Helical minibinder variants against a tRNA-binding domain-containing protein

A proline, the second of a consecutive pair, marked the binding site on the target, a tRNA-binding domain-containing protein. It lay where a loop entered a short strand, which led on to a glycine-rich turn.

Target sequence: MERKEGTTYDSFSALDVRVGKILTANLHPKAKKPAYQLTIDFGALGVKKSSAQLTVQYQPEDLIGRLVVAVVNFPPRVIGGFTSEVLVLGAVHEDGAVTLLTPERAVPLGAPIA

Starting minibinder, 81 residues: SLSRREVEAVIRFLEAVGDAIERMGIPGTDYLIDSARELAKLIRYYIDRNERAVENLIEQAREFLAELGIDIEDVIEEARR

Folding the sequences together gives this model.
């Protein structure tokens, strides 16, 4: 994958990226691509929903209780009747599989990423 | 950018689409009803709060309606009259 064009620190700073904990995970029956419907606890920011394409490497029981990193300040997206409020981040493999990002050590829910 | 009247027309149209699909009662179409209603709800919430969010949601509505064979521009043009 080629390197993206240059950007600015202000562009990165505009993203509100937080640590959350997955509370529920269920297969999204109407997503065009296989995905889970997640609820994620961001502490003081509240519980938020996400549609995330994590079915290749994760079963629902692998996800519940896991710390994840997500962008929380995008406009919501409606995907197959489900409102996705946050974008969960992961490393994308050449085959399209996604490996989640997680804090290396415990941090409070809602902790910002810099 | 769309006027408030044009945005409100899109909201009402999405609600009507959701209602029409529900009345048809075709199995397996709940997600279309939910999509129409969620989009309308979100646009209604953001119309007085965040113009850029409204612009994004209108584009999502365009894509959704296009999948149903409906050109959102027809809804917008009708509201301009």
């Amino acid at each position: 994958m080629e390197r993206k064009e240059g950007t600015t620190y202000d562009s990165f700073s505009a993203l509100d990226v937080r640590v959350g904990k997955i509370l529920t995970a269920n297969l999204h029956p109407k997503a065009k691509k296989p995905a889970y419907q997640l609820t994620i606890d961001f502490g003081a920011l509240g519980v938020k929903k996400s549609s995330a394409q994590l079915t290749v490497q994760y079963q629902p029981e692998d996800l519940i209780g896991r710390l994840v990193v997500a962008v929380v300040n995008f406009p919501p997206r409606v995907i197959g009747g489900f409102t996705s409020e946050v974008l969960v981040l992961g490393a994308v493999h050449e085959d399209g599989a996604v490996t989640l990002l997680t804090p290396e050590r415990a941090v409070p829910l809602g902790a910002p990423i810099a | 950018s769309l006027s408030r009247r044009e945005v409100e027309a899109v909201i009402r149209f999405l609600e009507a689409v959701g209602d029409a699909i529900e009345r048809m009662g075709i199995p397996g179409t709940d997600y279309l009803i939910d999509s129409a209603r969620e989009l309308a709800k979100l646009i209604r919430y953001y119309i007085d709060r965040n113009e850029r969010a409204v612009e994004n949601l209108i584009e999502q509505a365009r894509e959704f309606l296009a999948e149903l064979g409906i050109d959102i521009e027809d809804v917008i043009e009708e509201a301009r009259r």

All structures and binding effects were predicted by computation, and none was measured.

In the starting model, binder helix 2 placed Y31 against target K30 and G80, D34 and S35 at target G81, E38 and L39 on target V78, and L42 and Y46 on target P76. From binder helix 3, A53 and N56 met target P75, Q60 hydrogen-bonded to the backbone of target P76 and V78, and E67 formed a salt bridge with target K32. Each trial mutated the best binder so far, termed the parent sequence.

Trial 1. L42→F reduced predicted binding. The phenylalanine on helix 2 kept the leucine's contact with target P76 and also reached target T83, so the contacts alone did not explain the loss.

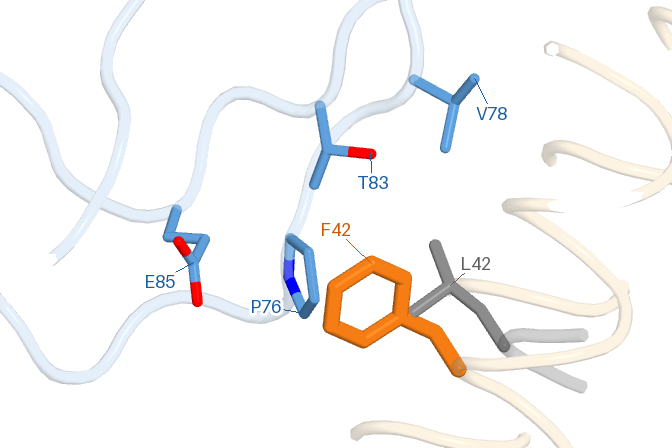
L42→F beside target P76, V78, T83 and E85, with the old side chain gray, the new one orange and target residues blue. In every panel, a dashed line is a polar contact in that particular model; a bond that most other predictions lack is treated as absent in the text.

Trial 2. With Y31→L + Q60→W, the modelled interface deteriorated sharply. Binder Y31 had rested on target K30 and G80, and binder Q60 had bonded to the target backbone while lying against target R77. The variant could not be placed reliably. Tryptophan cannot both donate and accept hydrogen bonds as the glutamine amide does, but either mutation could have been responsible.

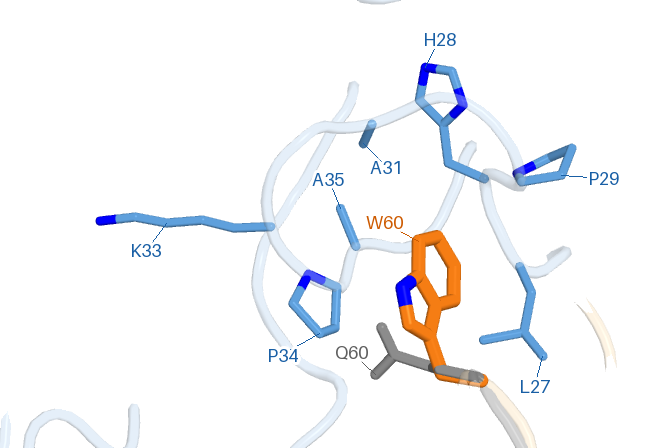
Q60→W, with the old binder overlaid on the new pose, near target L27, H28, P29 and K33.

Trial 3. E38→V + Q60→L was predicted to be very harmful. Both new side chains were nonpolar, unable to make the hydrogen bonds from binder E38 to target T83 or from binder Q60 to the target backbone. No dependable pose emerged, suggesting that some of these bonds helped position the helices.

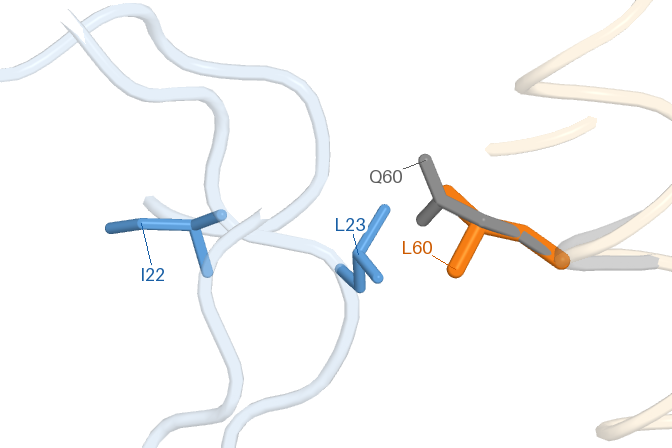
Q60→L, with the old binder overlaid on the new pose, near target I22 and L23.

Trial 4. Predicted binding was reduced by E63→D + E67→H, both on helix 3. Binder E63 had only grazed target R77, whereas binder E67 had paired with target K32. Neither replacement held a steady contact, and although binder L42 gained one with target T83, the lost charge pair may have mattered more.

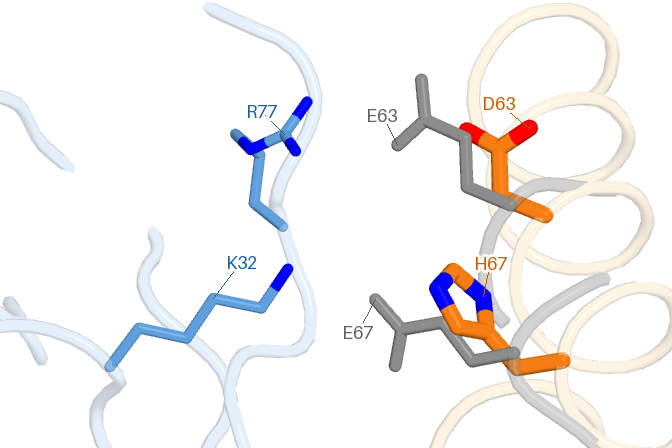
E63→D and E67→H with target K32 and R77.

Trial 5. E38→Y + Y46→F greatly reduced predicted binding, and the binder's placement became uncertain. Binder E38 had lain on target V78 and bonded to target T83, while binder Y46 had covered target P76. A bulky ring at position 38 was the more drastic chemical change, although its effect was not isolated.

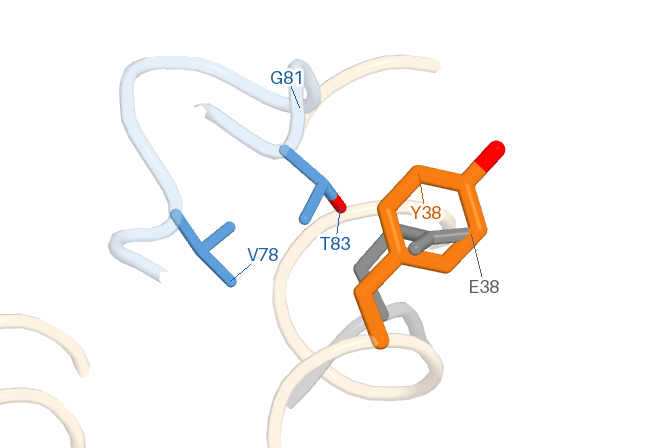
E38→Y with target V78, G81 and T83.

Trial 6. With D34→S + N56→S, the modelled interface improved, and this variant became the parent sequence. The serines retained the earlier contacts, position 34 with target G81 and position 56 with target P75. Small, neutral side chains may have fitted more easily against these loops, but neither mutation could be credited alone.

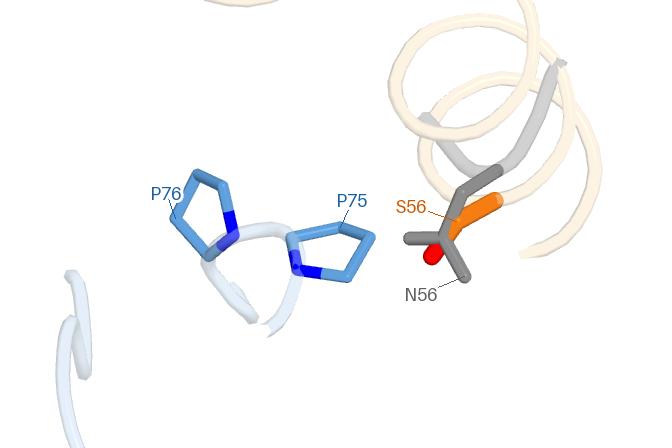
N56→S with target P75 and P76.

Trial 7. S35→R + E67→K was predicted to be severely harmful and left no reliable pose. Binder S35 had hydrogen-bonded to the backbone of target G81, a close approach that probably left little room for arginine. At binder position 67, lysine reversed the charge that had attracted target K32. Both changes may have contributed.

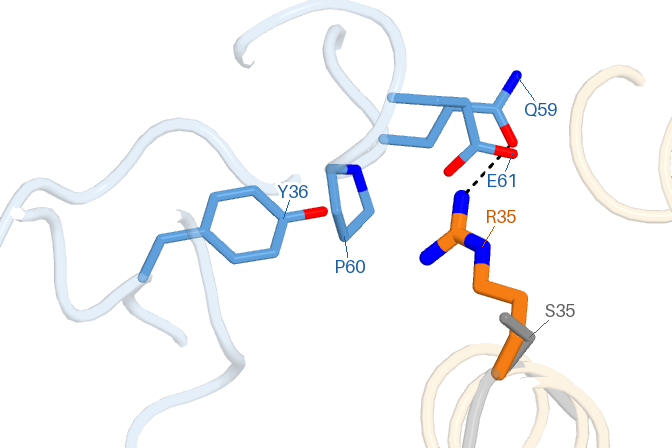
S35→R, with the old binder overlaid on the new pose, near target Y36, Q59, P60 and E61.

Trial 8. S34→D + Y45→K reduced predicted binding. The restored aspartate touched target G81 as serine had, and binder position 45 made no lasting target contact before or after. The result was compatible with a preference for serine at position 34, but the contacts offered no explanation, and an effect of the lysine could not be excluded.

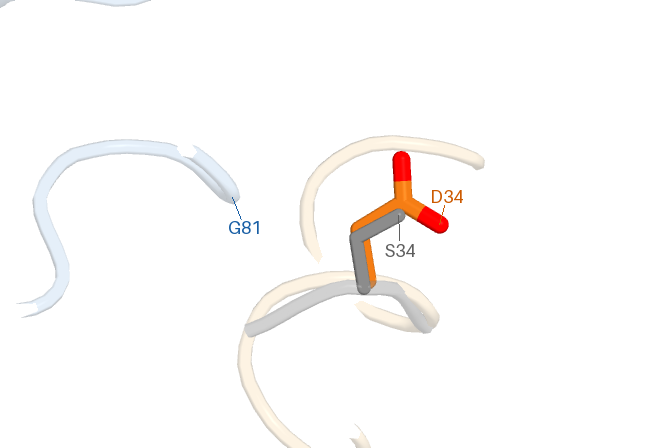
S34→D with target G81.

Trial 9. Under Y31→L alone, the modelled interface deteriorated greatly. Leucine still met target K30 and G80, so the partners were unchanged. A flat aromatic ring plausibly covered the lysine chain and the glycine backbone better than a branched side chain could. This mutation may therefore have accounted for part of the loss in trial 2.

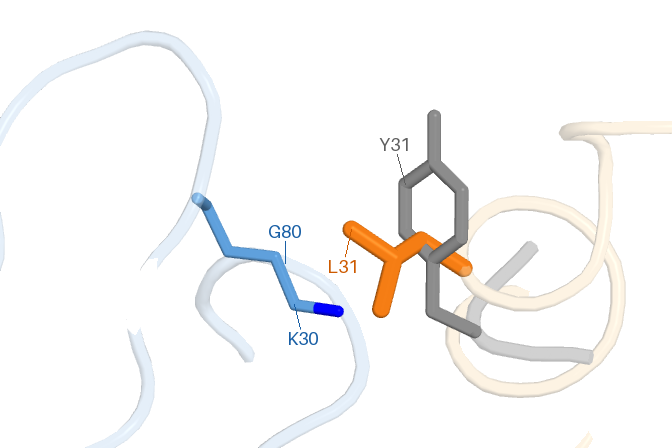
Y31→L with target K30 and G80.

Trial 10. L42→Y was predicted to be harmful. Like phenylalanine, tyrosine retained target P76 and added target T83. Binder E38 also gained a salt bridge to target K49, and binder L57 reached target P76. These additions did not explain the decline, although a ring at position 42 may have altered how the helices sat.

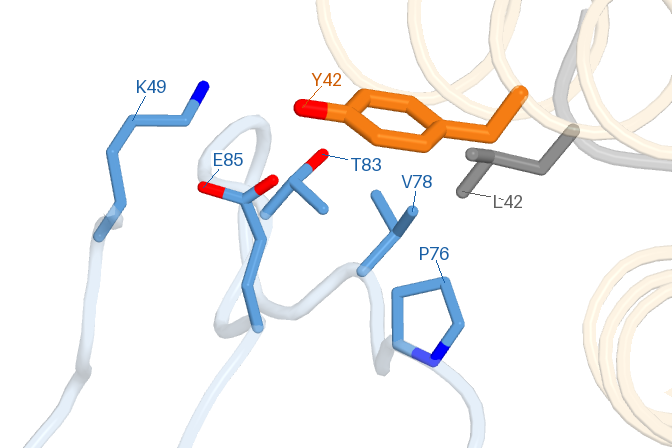
L42→Y with target K49, P76, V78, T83 and E85.

Trial 11. A53→W improved predicted binding and joined the two serines in the parent sequence. The alanine on helix 3 had touched only target P75, whereas tryptophan spread across target N73, F74, P75 and P76. The broad indole probably buried more of this largely nonpolar loop, as proline rings pair well with aromatic faces.

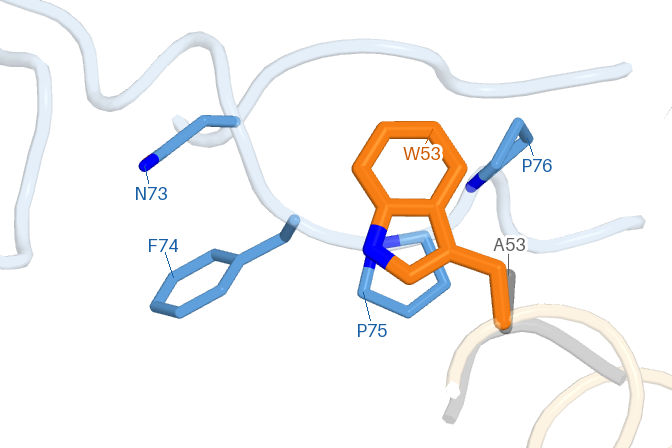
A53→W with target N73, F74, P75 and P76.

Trial 12. Predicted binding was strongly reduced by E38→D + L42→A. The shorter acid preserved the contact with target V78 and the hydrogen bond to target T83, but alanine no longer reached target P76. Lost nonpolar packing at binder position 42 was the more evident candidate cause, though neither mutation was tested separately.

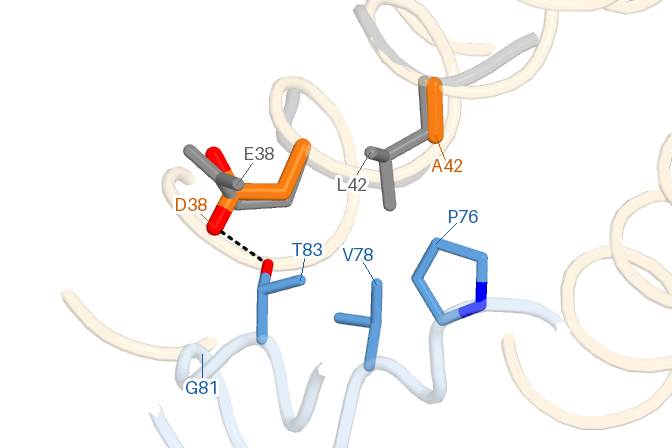
E38→D and L42→A with target P76, V78, G81 and T83.

Trial 13. The modelled interface deteriorated with E38→R + E67→D. Arginine stayed on target V78 but exchanged the hydrogen bond to target T83 for one to the backbone of target G81. It also brought a positive charge near target K49, a likely source of repulsion. Binder E67 by then only brushed target K32, as did its replacement.

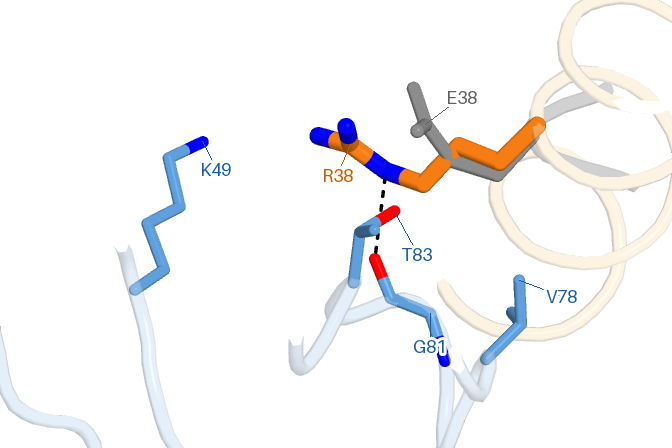
E38→R with target K49, V78, G81 and T83.

Trial 14. W53→E was predicted to be highly harmful. Glutamate kept target P75 but lost target N73, F74 and P76. This supported the inference that the loop favored a wide nonpolar surface, and placing a charge against it may have carried a further cost.

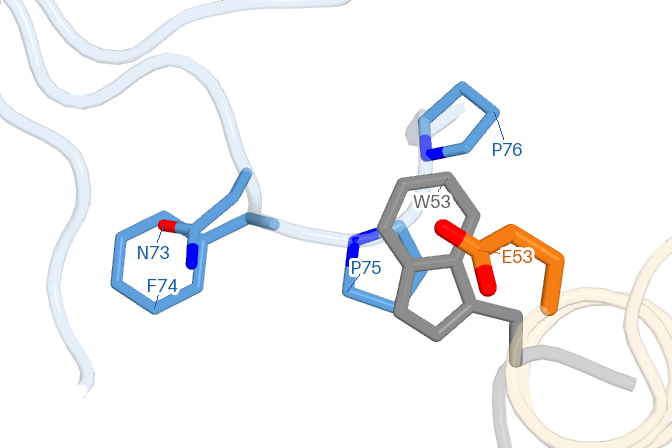
W53→E with target N73, F74, P75 and P76.

Trial 15. L42→F, retested in the parent sequence carrying S34, W53 and S56, again reduced predicted binding. As in trial 1, the ring kept target P76 and added target T83. The preference for leucine thus persisted after changes elsewhere in the binder.

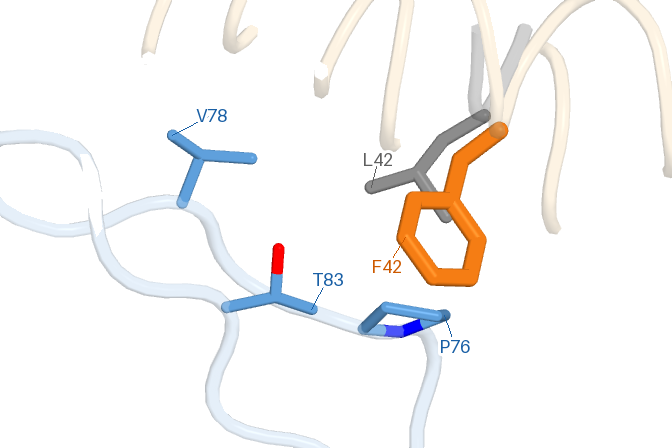
L42→F with target P76, V78 and T83.

Trial 16. With L42→R + S56→A, the modelled interface deteriorated sharply. Arginine left target P76 for target V78 and T83, while alanine remained on target P75. Binder E38 gained target G81 and binder L57 gained target P76, but binder S34 and S35 lost their respective contact and hydrogen bond with target G81. The pattern suggested a shift of helix 2, perhaps to accommodate the long charged side chain.

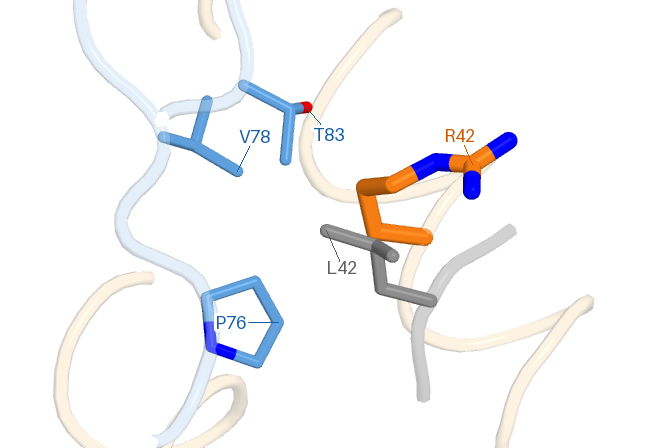
L42→R with target P76, V78 and T83.

The best design was that of trial 11, which carried D34→S + A53→W + N56→S. Its predicted binding was greatly improved over the start, and its interface was modelled with confidence.

Final sequence: SLSRREVEAVIRFLEAVGDAIERMGIPGTDYLISSARELAKLIRYYIDRNERWVESLIEQAREFLAELGIDIEDVIEEARR

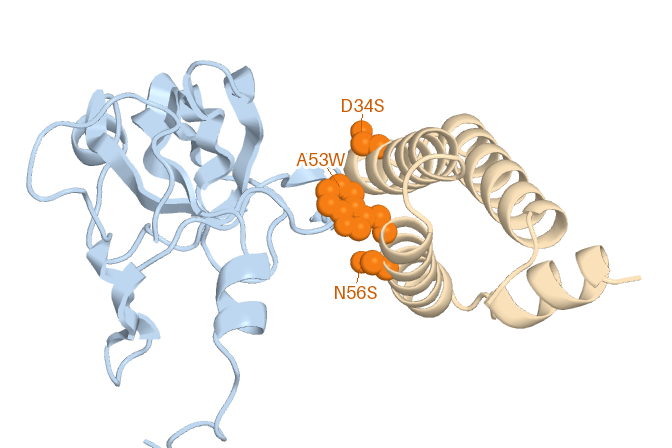
The final complex, with the target pale blue, the binder pale orange and the side chains that differ from the start as orange spheres.

Overall, the predictions favored a binder that covered the target's proline pair with nonpolar side chains and hydrogen-bonded to the adjoining backbone. At the proline loop, this meant a broad aromatic at binder position 53 and a medium-sized aliphatic, leucine, at 42. At target K30 and G80, tyrosine was preferred to leucine at binder position 31. Small serines at binder positions 34 and 56 were favored as a pair. Binder S35, E38 and Q60 supplied the hydrogen bonds and Y46 added packing, although these were changed only in combinations, and binder L39 was never varied.

The predictions disfavored aromatic rings at binder position 42, despite their added contacts, and glutamate at 53. With less certainty, since the mutations came in pairs, they also argued against alanine or arginine at 42, positive charges facing target K32 or K49, and bulky or nonpolar replacements for the binder's hydrogen-bonding residues.